Biochemist: A tyrosine sits among methionine, leucine and phenylalanine side chains at this largely helical site on NusB, a transcription antitermination protein from unclassified Candidatus Fermentibacteria.

The target sequence is: MGVRNRARKFLLQARYAAMMNGDPLDNNLETLGLSARFAPPERLWIAGIARAVTENIERIDGLIEGCLENWRLERLNPLSRLLIEQALAEVLYTGTDAPVAIDEAVELAREFEGDEAAGFVNAVLDRAIASAGRPS

The starting minibinder is: RRDREARYLREELAALKEYIDILKRYIPPLQRFIRRFPRFVRPGDDDDDDDKPEILEFLQEFLLDLIQVLMKPEAAYRRLKAEYRALVAA

Predicted complex (target, then binder):
Amino acid sequence: MGVRNRARKFLLQARYAAMMNGDPLDNNLETLGLSARFAPPERLWIAGIARAVTENIERIDGLIEGCLENWRLERLNPLSRLLIEQALAEVLYTGTDAPVAIDEAVELAREFEGDEAAGFVNAVLDRAIASAGRPS
Amino acid sequence: RRDREARYLREELAALKEYIDILKRYIPPLQRFIRRFPRFVRPGDDDDDDDKPEILEFLQEFLLDLIQVLMKPEAAYRRLKAEYRALVAA
């Protein structure tokens, strides 16, 4: 597994822990060993995505809800929601190419949730990224 | 027949939930211990040795492994619960 893919998985696990314990994401990143597990460039990259998702969560969740039509965001599987949120933040605010971020989020969804969830994550990310690029 | 299937799914859901609850019981105390671990290591103390950073890294890796182990059973629980709800609604 490449360093960036290890970093994406680590961030997902930290966000899952934060959801579970209610502590700030930055605290969860340090508790899980951000400094011990990653060299400085990857630490900064992880922190950049973490900041992007935290600071832009309302826009990100709004884009996701727009893709779900009459489906409420709260009805999503929590892992799928965390994955979609994280991948959108990476694409929209850190400059990762959309196909790269989507492929990696889909692979994580397949690993933890299976093929149906992977397909759902793919479809929502495709639509949400296209929506974010539309002029007003 | 649907009653038997529904009872089987309820039993599977209960067993899976108990497993998830056991994992959740141990993760928060470990997180709190790791967060406080630097308080047990002070510069210049007699118990300051080279193994303490390695112990912290081991505990952090163990915690990360526990979280990863928890993530799959919770996803499975949600899938089975949806299946159960569909069964009893039909």

How are changes judged?

Structural biologist: Each mutant is compared with the baseline, the best design so far. All structures and effects on binding are predicted, not measured.

Biochemist: What about L70→M with M71→K, in the binder's second helix?

Structural biologist: L70 rests on target Y16 and M20, while M71 nestles among target L12, Q13, Y16, L79 and F112. The predicted loss is large, and the binder cannot be placed reliably. Lysine probably suits that greasy pocket poorly.

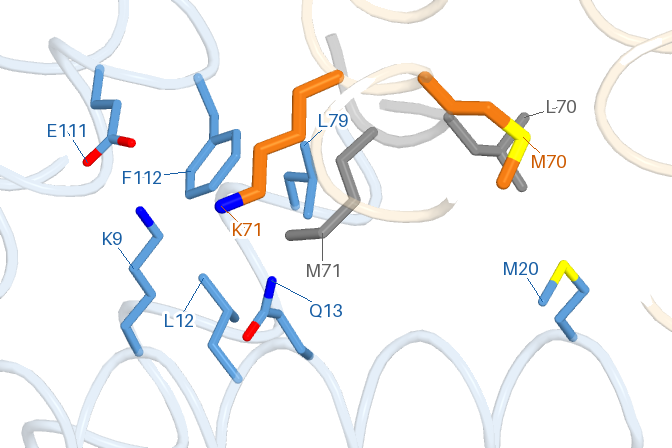
M71→K and L70→M overlaid on the earlier pose near target L12, M20 and F112, with old side chains gray, new ones orange and target residues blue. Only one of the repeated predictions is pictured each time, with dashes for its possible hydrogen bonds; the text counts only contacts that most of the models share.

Biochemist: And I67→W with A75→Y, on the same helix?

Structural biologist: I67 touches target Q13 and L32; A75 touches target E113. These changes are expected to hurt. No dependable pose emerges, perhaps because the rings lack room.

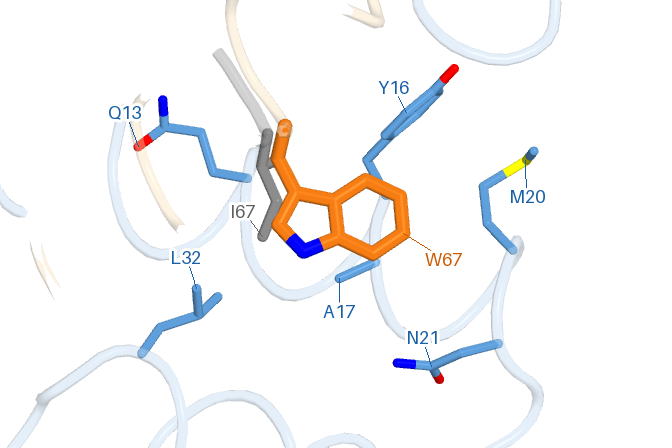
I67→W near target Q13, Y16 and L32.

Biochemist: Suppose we take I67→V and Q68→N?

Structural biologist: Next to I67, Q68 hydrogen-bonds to target Q13 and contacts target F112. Computed binding holds steady. Valine lets go of target L32, but the shorter amide keeps both partners.

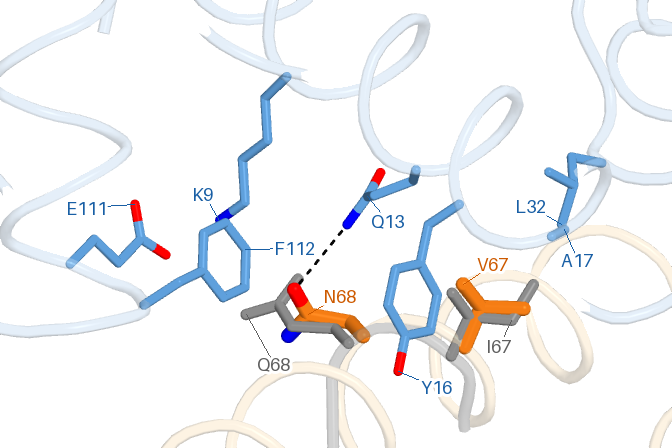
I67→V and Q68→N near target Q13, L32 and F112.

Biochemist: What of E57→M with L70→N?

Structural biologist: E57, earlier in the second helix, meets target A36; L70 covers target Y16 and M20. Predicted affinity is lower. With the pose uncertain, contacts cannot say why.

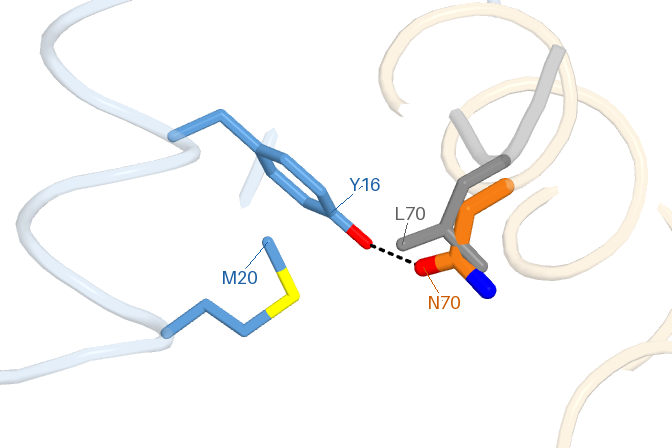
L70→N beside target Y16 and M20.

Biochemist: How about I67→V with R78→H?

Structural biologist: I67 lies against target Q13 and L32, and R78, further along, against target P78. The pair is predicted to stabilize the complex and enters the baseline. Valine trades target L32 for Y16, and histidine stays on the proline. Compact side chains may seat the helix better, though neither change is isolated.

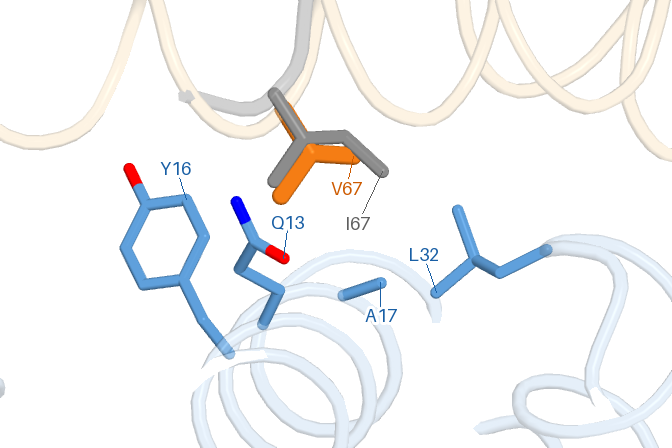
I67→V among target Q13, Y16 and L32.

Biochemist: And E61→D with L70→S?

Structural biologist: E61, in the second helix, only grazes target R37; L70 still covers target Y16 and M20. Computed binding goes up, so both are kept. Aspartate forms a salt bridge with target R37, and serine hydrogen-bonds to target Y16. Either new polar link could account for it.

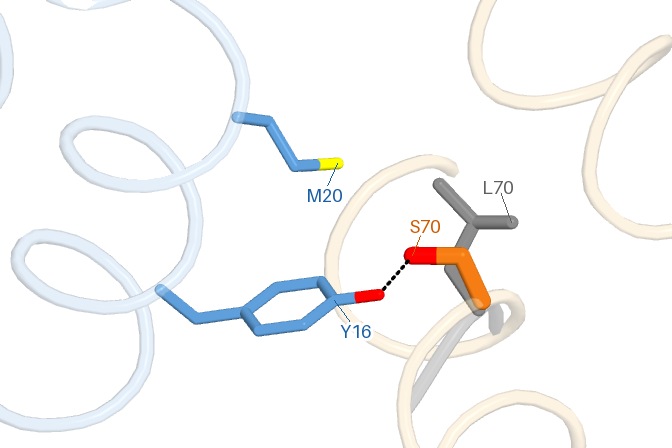
L70→S beside target Y16 and M20.

Biochemist: What happens with V67→I and S70→F?

Structural biologist: V67 touches target Q13, Y16 and A17, beside the bond from S70. Predicted affinity is much lower. Isoleucine regains target L32 and phenylalanine reaches target M20, but the hydrogen bonding to Y16 disappears. The added bulk may also shift the helix.

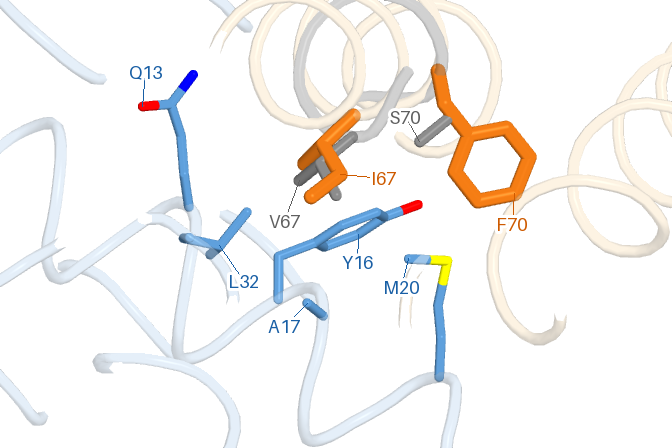
V67→I and S70→F near target Y16, M20 and L32.

Biochemist: And Q31→N, in the first helix, with A75→M?

Structural biologist: Q31 hydrogen-bonds to target N21 and N28. A75 touches target E113 and has a backbone hydrogen bond with target N77. Together they are expected to hurt badly. Asparagine merely contacts target T31, while methionine pushes toward target P78 and L79. The hydrogen bonds at both positions vanish, a plausible cause.

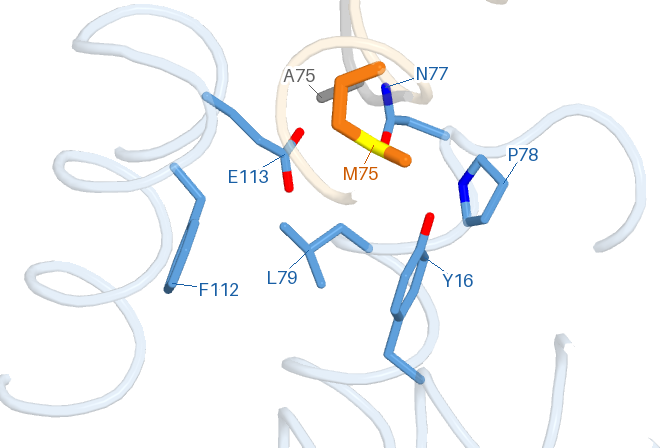
A75→M near target N77, P78 and L79.

Biochemist: What about E74→D with A75→G?

Structural biologist: E74 leans on and hydrogen-bonds to target Y16; A75 sits by target N77 and E113. This is a predicted loss. Aspartate keeps its bond, but glycine loses both partners and S70 drops a bond to the tyrosine. Glycine may also loosen the helix.

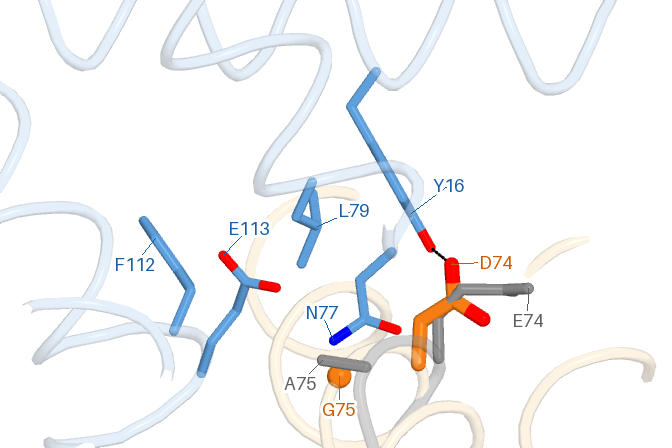
A75→G and E74→D near target Y16, N77 and E113.

Biochemist: How do I22→E and Q31→I fare?

Structural biologist: In the first helix, I22 has no lasting target contact, whereas Q31 bonds to target N21 and N28. Predicted affinity is essentially unchanged. Isoleucine fits against target N21 and T31, so nonpolar contact can apparently replace those bonds.

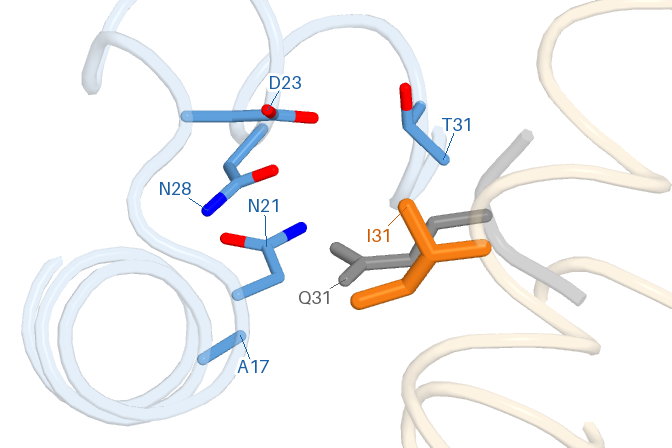
Q31→I near target N21, N28 and T31.

Biochemist: And I34→L with M71→S?

Structural biologist: I34, also in the first helix, rests on target T31; M71 fills the pocket by target L12 and F112. Computed binding goes down steeply, with no trustworthy pose. Serine would probably leave that pocket largely empty.

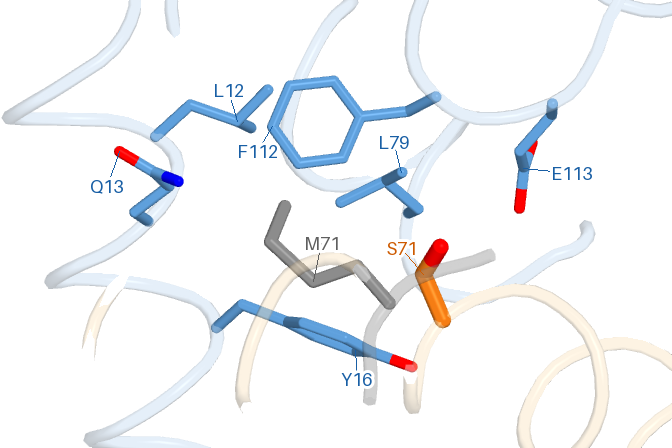
M71→S near target L12, L79 and F112.

Biochemist: What of L63→T with V67→L?

Structural biologist: L63 touches target T31 and L32, a helical turn from V67 on target Q13, Y16 and A17. Neither gain nor loss is predicted. Threonine keeps only target L32, while leucine leaves target Q13 and adds M20 and L32. The shifts may offset each other.

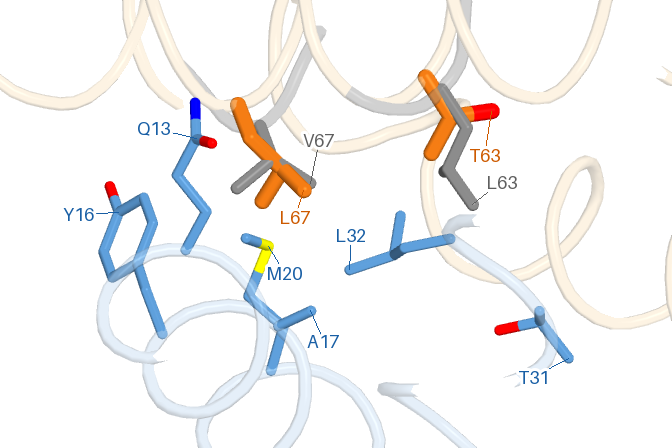
V67→L and L63→T near target Y16, M20 and L32.

Biochemist: And K72→L with H78→N?

Structural biologist: K72 lies on target F112. H78 contacts target N77 and P78 and hydrogen-bonds to the target's L76 backbone. They are predicted to destabilize the complex severely. Leucine retains its contact, but asparagine hardly reaches the target, and binder S70 and A75 each lose a bond. The histidine may help brace this end.

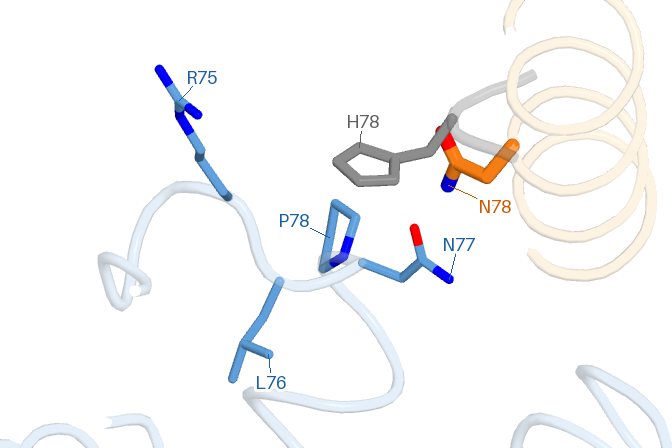
H78→N near target L76, N77 and P78.

Biochemist: What about D61→S with M71→F?

Structural biologist: D61 pairs with target R37, and M71 occupies its pocket. Predicted affinity is lower. Phenylalanine touches the same residues as methionine, while serine reduces the salt bridge to a hydrogen bond. The lost charge or the rigid ring could be responsible.

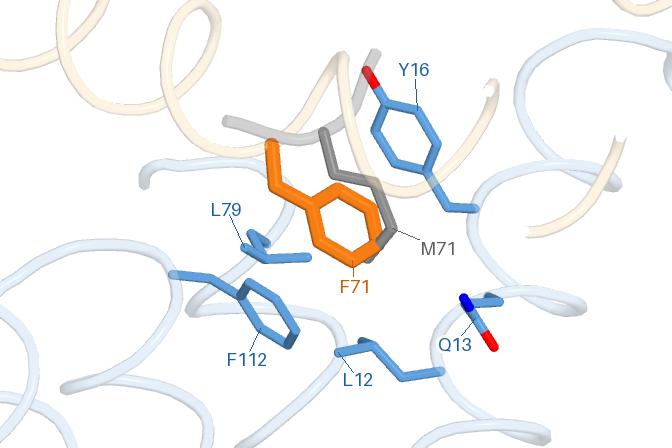
M71→F among target L12, Y16 and F112.

Biochemist: And P28→L with P38→M, in the first helix?

Structural biologist: P28 just brushes target N21, and P38 has no persistent partner. These are expected to help, and both join the baseline. Leucine settles against target M20 and N21; methionine reaches target E30. Besides extending the interface, replacing prolines may steady the helix.

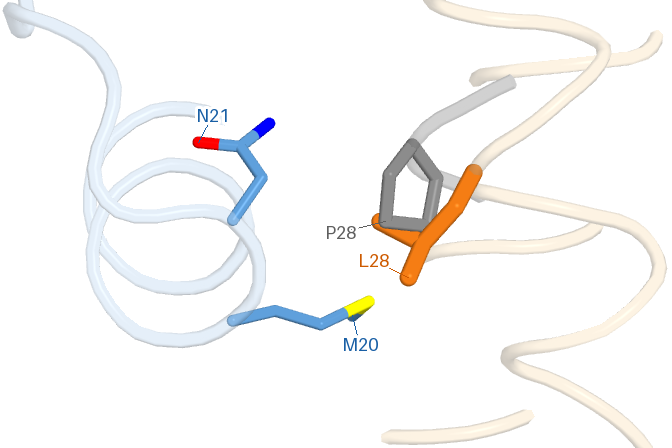
P28→L beside target M20 and N21.

Biochemist: How about F40→E with A82→S?

Structural biologist: They lie one in each helix, neither in regular contact with the target. Computed binding stays level. The replacements make no steady contact either, which likely explains it.

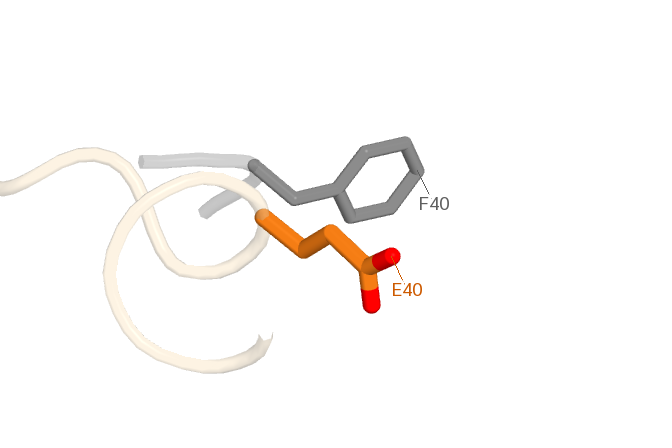
F40→E, with no target residue near enough to draw.

Biochemist: And L28→I with L63→Y?

Structural biologist: L28 contacts target M20 and N21; L63 contacts target T31 and L32. A large loss is predicted. Both replacements keep those partners, and tyrosine adds hydrogen bonds to target N21 and N28. Yet binder I34 loses target T31, and binder M38 and Q60 lose their links to target E30, suggesting that the ring displaces its neighbors.

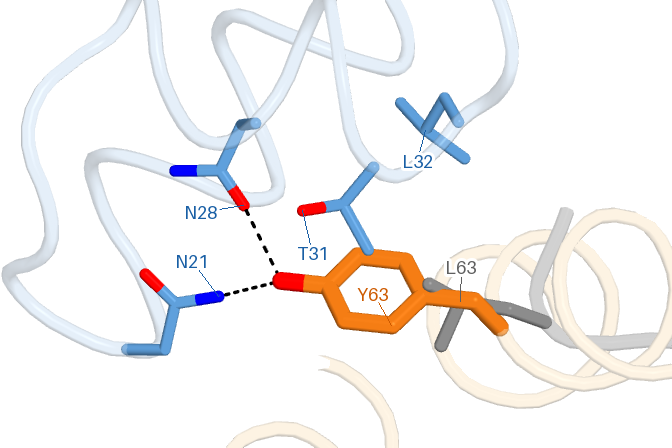
L63→Y near target N21, N28, T31 and L32.

Biochemist: What happens with K24→M and M71→W?

Structural biologist: K24, in the first helix, touches target M20; M71 sits in its pocket. Computed binding goes down sharply. M24 keeps the contact, but tryptophan loses target Q13, and binder E74 no longer bonds to target Y16. The indole is probably too bulky.

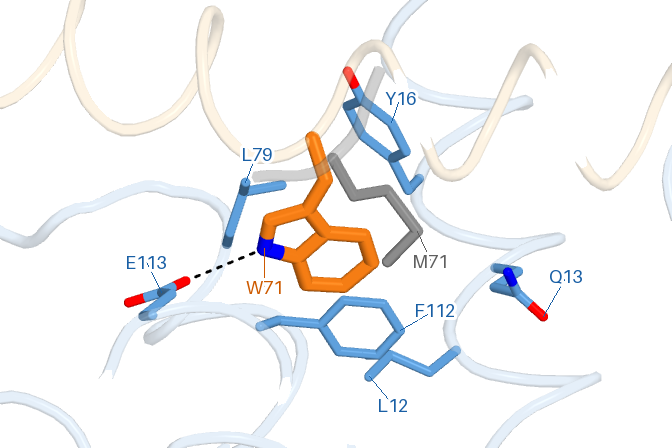
M71→W among target Q13, Y16 and F112.

Biochemist: And E74→D with A75→M?

Structural biologist: E74 bonds to target Y16, and A75 adjoins target N77 and E113. Predicted affinity is far lower. Aspartate holds the tyrosine, while methionine again reaches target P78 and L79 and forfeits the N77 bond. Both A75→M mutants fare very poorly, which casts suspicion on methionine here.

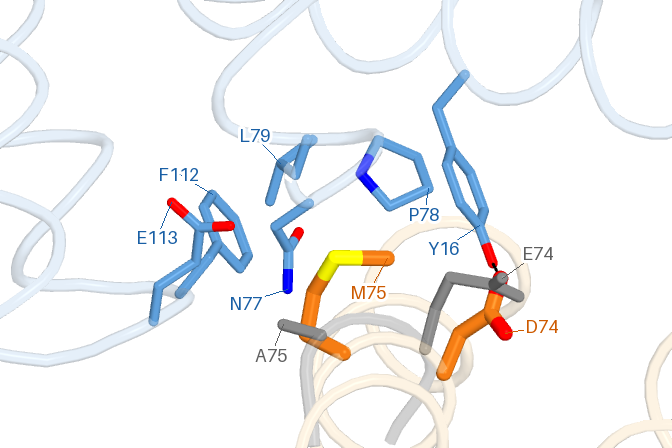
A75→M and E74→D near target Y16, N77 and L79.

Biochemist: Which design comes out best overall?

Structural biologist: The one carrying P28→L, P38→M, E61→D, I67→V, L70→S and R78→H. Its predicted binding is far better than the starting design's, and its interface is modelled with confidence.

Its sequence is: RRDREARYLREELAALKEYIDILKRYILPLQRFIRRFMRFVRPGDDDDDDDKPEILEFLQDFLLDLVQVSMKPEAAYHRLKAEYRALVAA

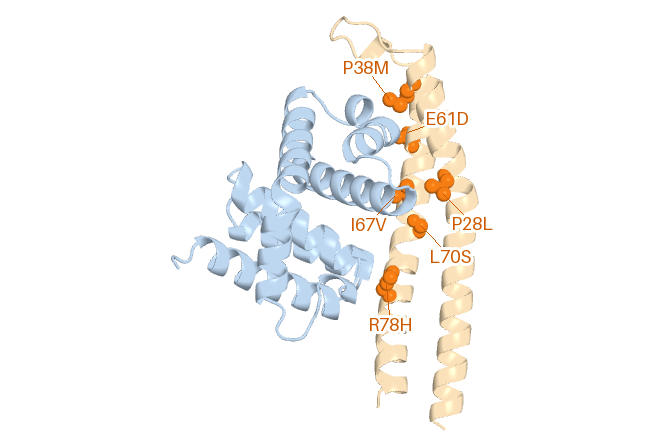
The final complex, with the target pale blue, the binder pale orange and side chains that differ from the start as orange spheres.

Biochemist: So what does this target want from a binder?

Structural biologist: With the caveat that every change came in a pair, the predictions favor flexible, nonpolar M71 in the pocket formed by target L12, Q13, Y16, L79 and F112. Around target Y16, they favor a modest aliphatic residue at binder position 67, with small S70 and acidic E74 supplying hydrogen bonds. Binder A75 and H78 suit the target's N77 and P78 loop region, and D61 complements target R37.

Throughout, binder L64 provides nonpolar contact with target F10 and L32, Q60 bonds to the target backbone, and an amide at 68 bonds to target Q13. On the first helix, L28 and M38 are favored over prolines, and position 31 accepts glutamine or isoleucine.

The predictions argue against charged, tiny or aromatic residues at 71, bulky rings at 63, 67 or 70, glycine or large side chains at 75, and asparagine at 78.